The binder covers a mostly helical surface of a phage tail assembly protein from Moraxellaceae. Leucines and phenylalanines give this surface a hydrophobic patch, glutamates and arginines add charge, and a short loop offers backbone groups for hydrogen bonding.

Target: MSNQNQNTANPTHLVAEQLNTHTMIVLKFPIKNGLGETVSELKMRRAKVGDLRTVGQMKNEMEQELALFACLTGLVPEDLDLLDTADYKQIQDTFRKFSE

Starting nanobody: QVQLVESGGGLVQPGGSLRLSCAASGFSDDIFSNNAMGWFRQAPGQGLEAVAAINSDGSSTYYADSVKGRFTISRDNSKNTLYLQMNSLRAEDTAVYYCAAIFSLIGGHDFYPIYWGQGTLVTVSS

Backbone model:
């Protein structure tokens, strides 16, 4: 029974490699990265169990979380420190949705 | 290799108590001390339930509503050991109990297991 996809021209039926691997986060308070570029949005990929195991080697929960989010967004950790807390919360909320 | 080994399970009457332990070992003692830890359980025919969790330094704990006031999670980082004191046990506490190292978001109750023990059976029955 493979007829559940009613719209074969719609890219959402792709195995979603392009659509399910990243979530766009629009920053409420853009930052400037270490290259002087203004960052107004983030692309955040989904986490794998291996990502969680890798950061679990770091010294505490805060360092683990910052390292994970740097890995998932492509920001360096120093640039994460520049985020408004409302935008950091958006990253946290996005991560929570990955496991729904 | 990280290894989590639970002990202390068994048969107990309703109203009784048990103390579960989870000993951690591996290439580095840092896995236990660096990570939040949790107890999970699975009753026959049921899904997995997070029972309790404790952060890496022991300063913050979480309990499922079904166990609050009856169960106490604790850890001894010098011994790489996690504990669950279970008091006032009920038949619905019957399950396999699993120790896990977890990733957890700051400010939340979302717990993501990254290493598991093999489980210890707790049976609460008259």
């Amino acid at each position: 029974m493979s007829n559940q996809n009613q719209n074969t021209a719609n890219p959402t039926h792709l195995v979603a490699e392009q659509l399910n691997t990243h979530t766009m986060i629009v920053l409420k308070f853009p930052i400037k990265n270490g290259l002087g570029e203004t960052v107004s949005e983030l692309k955040m990929r989904r986490a794998k169990v291996g990502d969680l195991r890798t950061v679990g080697q770091m010294k505490n929960e805060m360092e683990q979380e910052l390292a994970l989010f740097a890995c998932l967004t492509g920001l360096v950790p120093e640039d994460l420190d520049l985020l408004d807390t409302a935008d950091y919360k958006q990253i946290q909320d996005t991560f929570r949705k990955f496991s729904e | 290799q990280v290894q989590l080994v639970e002990s202390g399970g068994g048969l107990v009457q309703p109203g009784g108590s048990l103390r579960l332990s989870c000993a951690a070992s591996g290439f580095s003692d840092d896995i236990f001390s660096n990570n939040a830890m949790g107890w999970f359980r699975q009753a026959p025919g049921q899904g997995l339930e997070a029972v309790a969790a404790i952060n890496s330094d022991g300063s913050s704990t979480y309990y499922a509503d079904s166990v609050k006031g009856r169960f106490t999670i604790s850890r001894d980082n010098s011994k790489n050991t996690l504990y669950l004191q279970m008091n006032s046990l009920r038949a619905e506490d019957t399950a396999v109990y699993y120790c896990a190292a977890i990733f957890s978001l700051i400010g939340g109750h979302d717990f993501y297991p990254i290493y598991w023990g093999q489980g210890t059976l707790v049976t609460v029955s008259s």

Numbering is sequential along each chain and follows no antibody scheme. All structures and binding effects here come from computation, not experiment.

At the start, the binder's CDR1 meets the target around G56 to K59, CDR2 reaches target E61, and CDR3 spreads across the helices from target R53 to S99. Each variant adds substitutions to the incumbent, the best binder so far.

## Variant 1: N55S and F103G

This pair is predicted to diminish binding sharply. In the incumbent, F103 of CDR3 rests against target L52, V55, Q64, E65, L68 and F95, while N55 of CDR2 only grazes target E61. The variant cannot be placed reliably on the target. Removing the ring from the hydrophobic patch is the likelier cause.

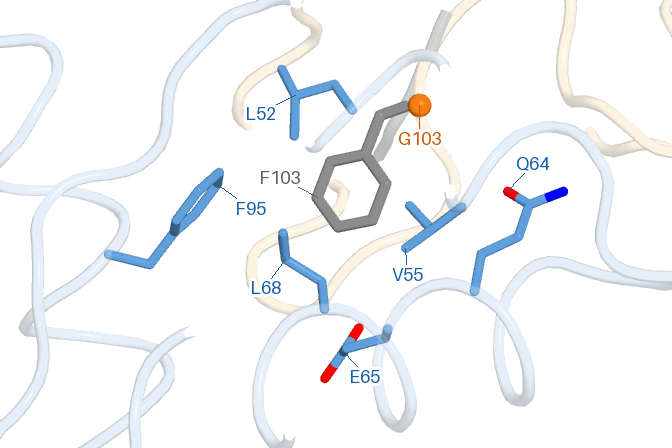
F103G, overlaid on the earlier pose near target L52, L68 and F95, with the old side chain gray, the new one orange and target residues blue. Each close-up shows one of several predicted models, with close polar atoms joined by dashes; the text counts only contacts that most of the models share.

## Variant 2: N34D and N35S

Predicted affinity is far lower with these CDR1 substitutions. Binder N34 hydrogen-bonds to the backbone of target Q57 and M58, and binder N35 to target Q64 and the G56 backbone. No dependable pose emerges afterward. Aspartate cannot donate hydrogen bonds as asparagine does, and serine is shorter, so either could disrupt this network.

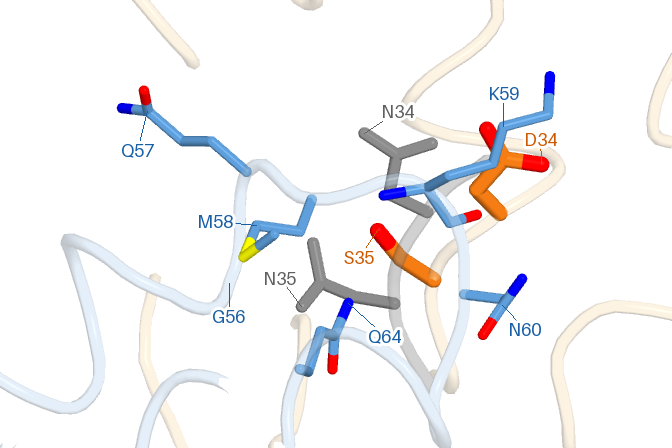
N34D and N35S beside target G56 to N60 and Q64.

## Variant 3: N35S and S104D

The calculation strongly disfavors this combination. Binder S35 loses the asparagine's hydrogen bonds to target G56 and Q64. In CDR3, D104 only brushes target E65, as serine did. The lost bonds are a plausible cause, though an acid near a glutamate may also contribute.

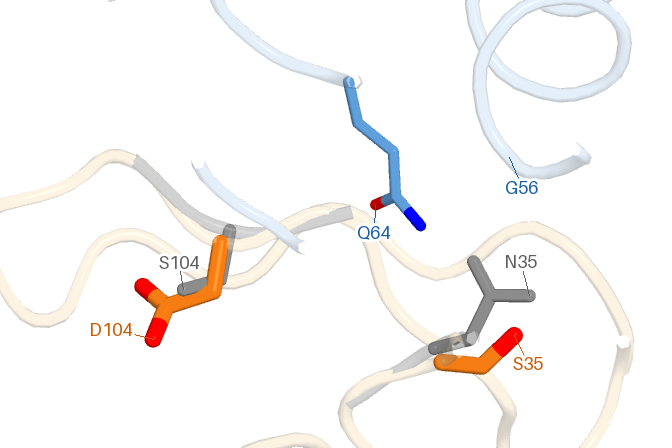
N35S and S104D, with target G56 and Q64.

## Variant 4: N55H and Y115W

Predicted affinity is essentially unchanged, so the incumbent stays. Binder H55 and A36 now settle against target E61. At the end of CDR3, W115 leans on target R53 as tyrosine did, while binder I114 loses its packing there. These gains and losses may cancel.

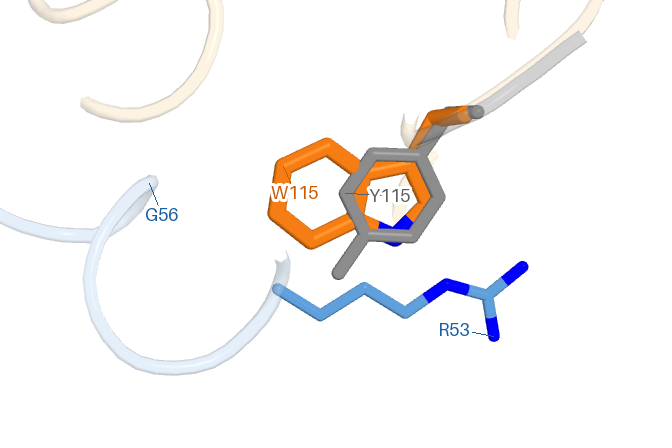
Y115W near target R53 and G56.

## Variant 5: A36Y and L105G

Together these are predicted to diminish binding greatly. L105 of CDR3 lies against target E65, F69, Q92, F95 and R96, whereas A36 of CDR1 hardly reaches target E61. The variant has no trustworthy pose. Glycine presumably leaves a hydrophobic gap, and tyrosine may crowd the interface.

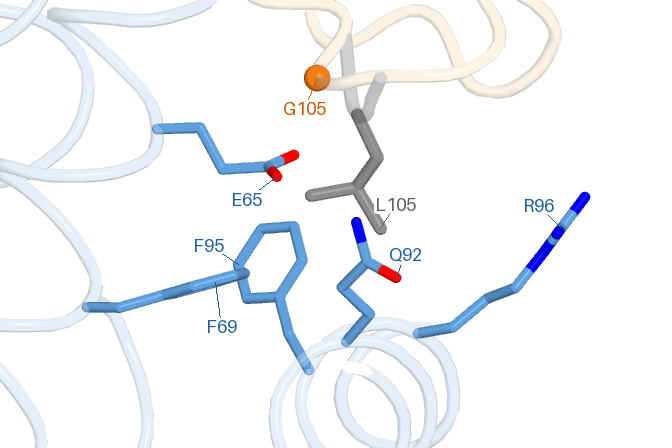
L105G among target E65, F69, Q92, F95 and R96.

## Variant 6: I106P and Y112W

This CDR3 pair is disfavored by the calculation. Binder I106 touches target E61, M62 and E65, and its backbone hydrogen-bonds to E65 and Q92. Proline, which has no backbone NH, trades all this for a backbone bond to target R96, and binder L105 loses target F69. Binder W112 retains the tyrosine's contacts, making proline the stronger suspect.

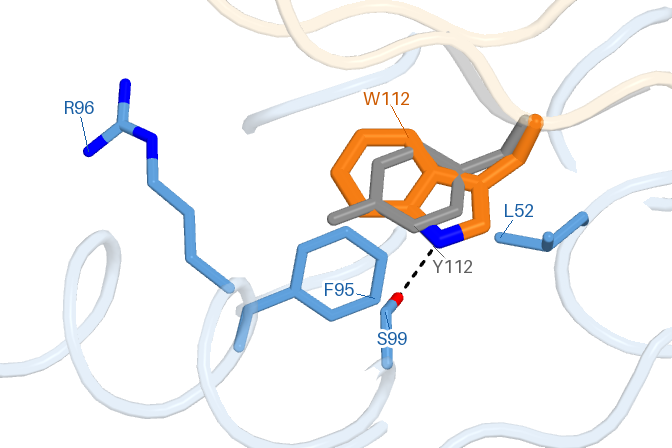
Y112W beside target L52, F95, R96 and S99.

## Variant 7: N55E and L105I

Here predicted affinity is lower. Binder E55 brings a negative charge close to target E61. Binder I105 keeps target Q92, F95 and R96 but loses E65 and F69, and neighboring I106 stops packing against E65. Both repulsion and the poorer fit of a beta-branched side chain could be responsible.

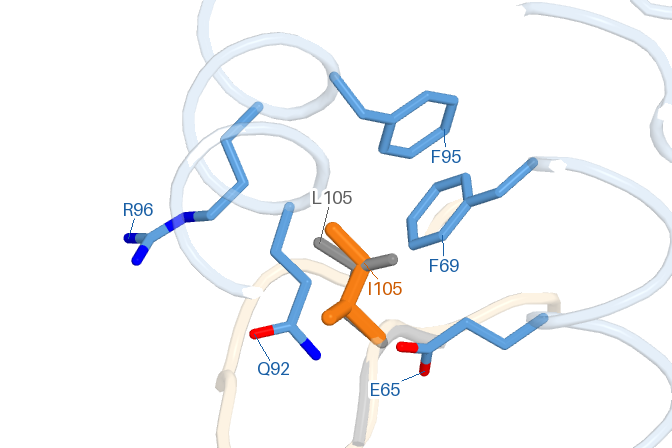
L105I with target E65, F69, Q92, F95 and R96.

## Variant 8: N55S and I106S

These substitutions are predicted to boost binding, and both are carried forward. Binder S106 gives up the isoleucine's packing but hydrogen-bonds to target E65 and Q92 through its side chain as well as its backbone, which also bonds to R96. A small hydroxyl seems to suit these polar neighbors.

Binder S55, like asparagine, scarcely meets target E61. Elsewhere, binder A36 gains contact with E61, and binder Y112 loses its hydrogen bond to target S99.

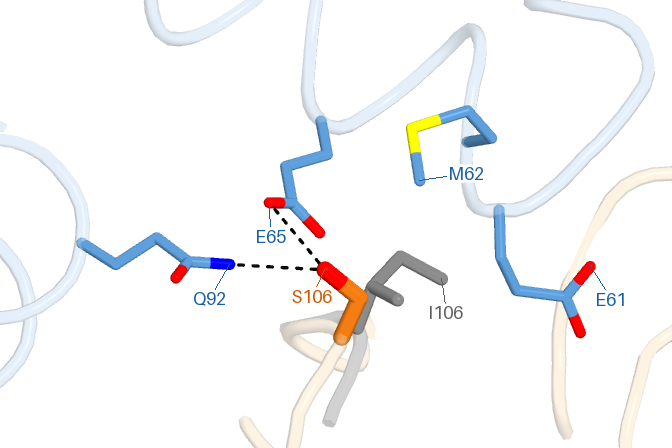
I106S near target E61, M62, E65 and Q92.

## Variant 9: D30S and I114Y

The calculation favors this variant, which becomes the incumbent. Position 30 in CDR1 has no stable target contact before or after. Y114 in CDR3, like isoleucine, lies against target L52 and R53 and bonds to R53 through its own backbone. Binder N35 loses its bond to target Q64, and binder F103 loses target V55. The contacts do not explain the gain.

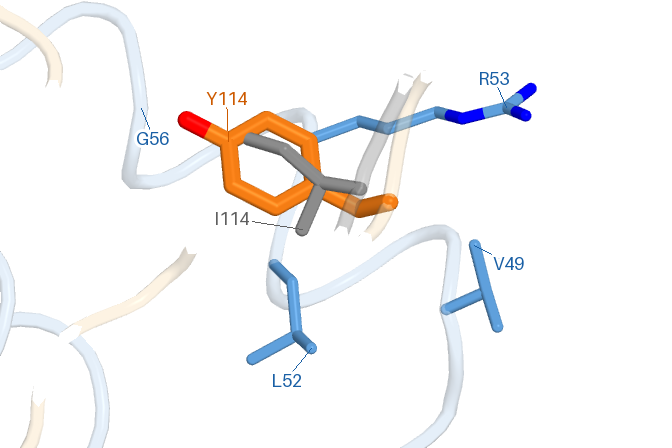
I114Y beside target V49, L52, R53 and G56.

## Variant 10: L105E and Y115E

With these two glutamates, predicted affinity is lower. Each forms a salt bridge, binder E105 with target R96 and binder E115 with target R53. However, E105 also sits near the like charge of target E65 and loses F69, while binder D110 loses its own bridge to R96. The new ion pairs apparently fail to repay these costs.

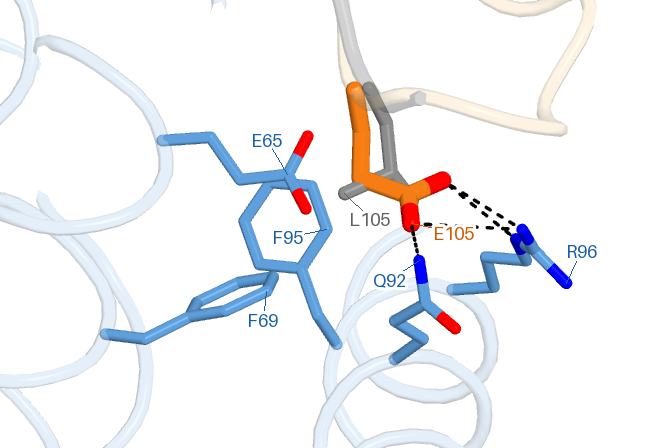
L105E among target E65, F69, Q92, F95 and R96.

## Variant 11: N35Y and F103M

This variant is heavily disfavored by the calculation. Binder Y35 still touches target G56 but no longer bonds to its backbone, and binder N34 loses its bond to target M58. Binder M103 keeps most of the ring's partners but not target F95. New packing elsewhere, including binder S30 against target Q57, seems unable to compensate.

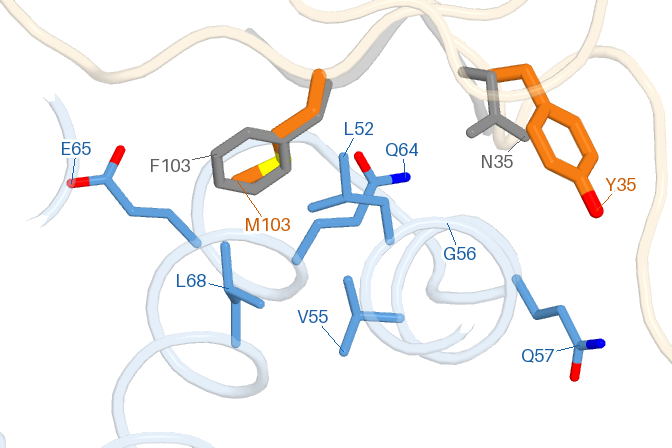
F103M and N35Y, with target L52, G56, Q64, E65 and L68.

## Variant 12: S55R and S106L

The pair is predicted to diminish binding. Binder R55 gains a salt bridge to target E61. Binder L106 rests against target M62 and E65 but lacks the hydroxyl that bonded to E65 and Q92, and binder N34, A36 and F103 each lose some contact. This fits a preference for serine at 106, though the bulky arginine may share the blame.

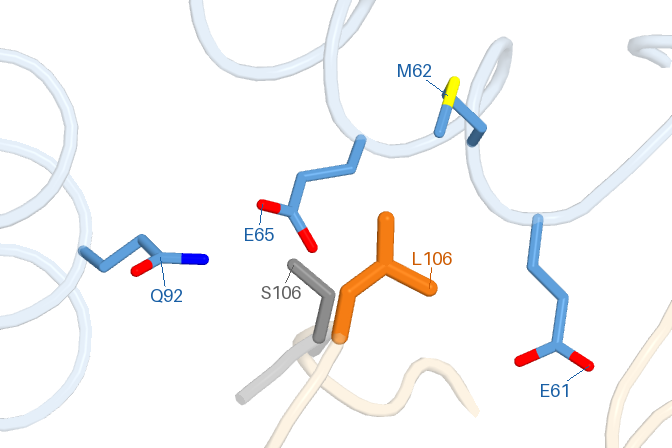
S106L near target E61, M62, E65 and Q92.

## Variant 13: S104T and G108Y

Predicted affinity is higher, and both CDR3 substitutions join the incumbent. Where glycine barely reached target R96, Y108 lies against Q92 and R96 and hydrogen-bonds to D93. Binder L105 gains contact with target Q92, while binder D110 loses its packing against R96. T104, like serine, only skims target E61 and E65, so the tyrosine is the likelier contributor, although it is not tested alone.

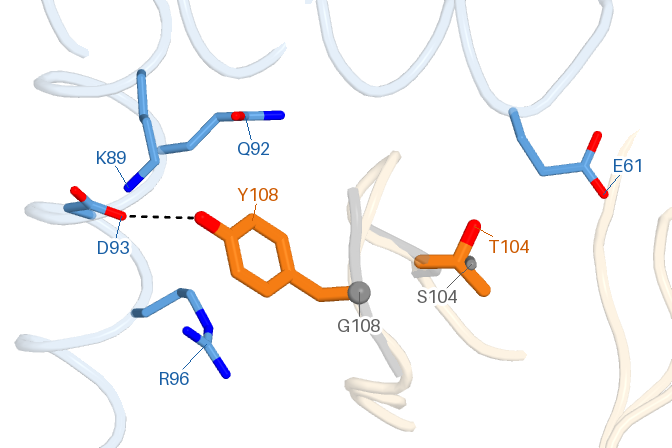
G108Y and S104T, with target E61, K89, Q92, D93 and R96.

## Variant 14: S55N and Y114I

Restoring these two starting residues is disfavored by the calculation. Binder position 55 still grazes target E61, and 114 keeps target L52 and R53, so the contacts offer no explanation. Taken with variant 9, the result suggests that tyrosine helps at 114, but neither comparison isolates it.

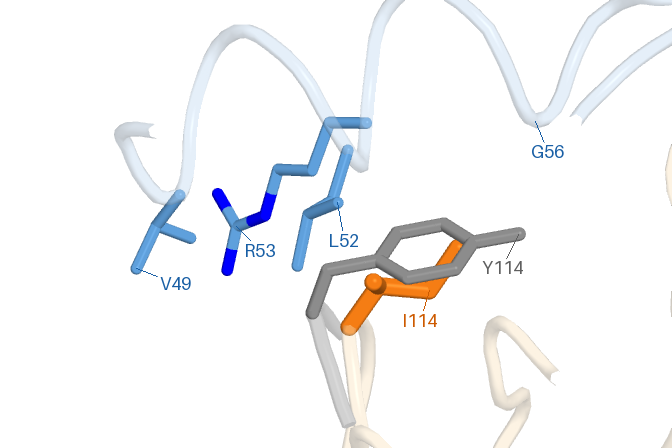
Y114I beside target V49, L52, R53 and G56.

## Variant 15: F103H and Y114E

Predicted affinity is much lower. In the incumbent, both rings touch target L52, and binder F103 also reaches target L68 and F95. Without a reliable pose, the new contacts are unknown, but the more polar replacements probably suit this hydrophobic surface poorly.

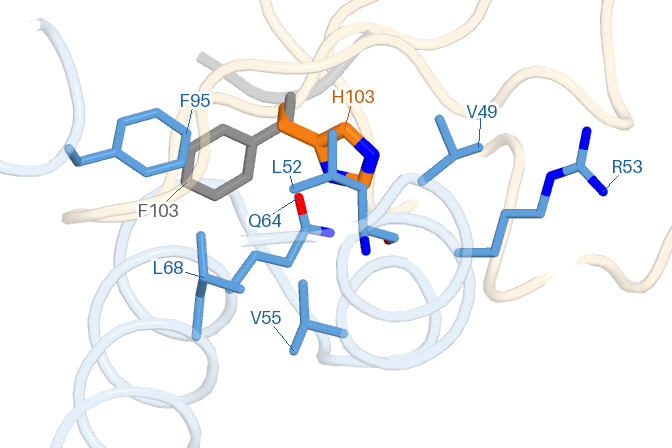
F103H, overlaid on the earlier pose near target L52, Q64, L68 and F95.

## Variant 16: N34L and Y114E

These substitutions are predicted to diminish binding severely, and the variant's placement is uncertain. Leucine cannot reproduce the side-chain hydrogen bonds from binder N34 to the backbone of target Q57 and M58. Glutamate again replaces the ring beside target L52 and R53, so either change could account for the loss.

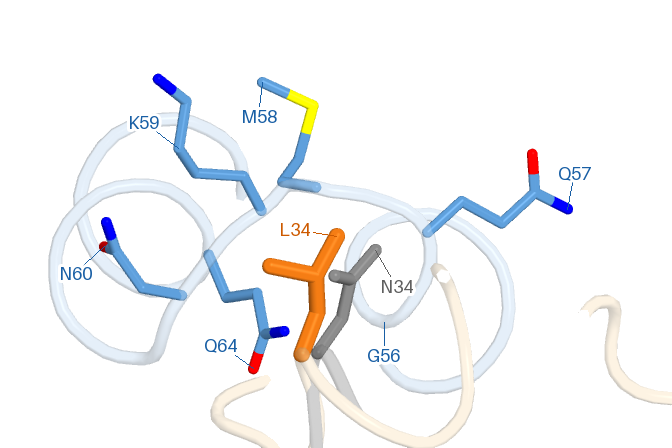
N34L, overlaid on the earlier pose beside target G56 to N60 and Q64.

## The final design

The best design is variant 13, which carries D30S, N55S, S104T, I106S, G108Y and I114Y. Its predicted affinity is far higher than that of the start, and its interface is modelled with confidence.

Final nanobody: QVQLVESGGGLVQPGGSLRLSCAASGFSDSIFSNNAMGWFRQAPGQGLEAVAAISSDGSSTYYADSVKGRFTISRDNSKNTLYLQMNSLRAEDTAVYYCAAIFTLSGYHDFYPYYWGQGTLVTVSS

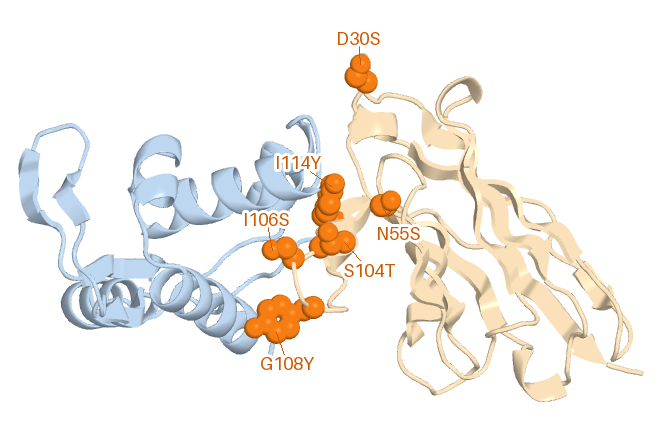
The final complex, with the target pale blue, the binder pale orange and side chains that differ from the start as orange spheres.

## What this target wants

Because substitutions come in pairs, preferences at single positions are inferences. The predictions favor a hydrophobic center in CDR3, with F103 against target L52, L68 and F95, and L105 against target F69 and F95. In CDR1, they favor keeping N34 and N35, whose amides bond to the target backbone from G56 to M58.

Around this center, they favor a small hydroxyl at binder position 106 for target E65 and Q92, a tyrosine at 108 for target Q92, D93 and R96, and probably another at 114 beside target L52 and R53. The final design also keeps binder S56 bonded to target E61 and binder D110 paired with target R96, though neither position is varied.

The calculation disfavors variants that shrink, reshape or add polarity to the hydrophobic center, replace the CDR1 asparagines, put proline at 106, or bring acids near target E61 and E65. No variant that gains a salt bridge while giving up established packing or hydrogen bonds is predicted to bind better.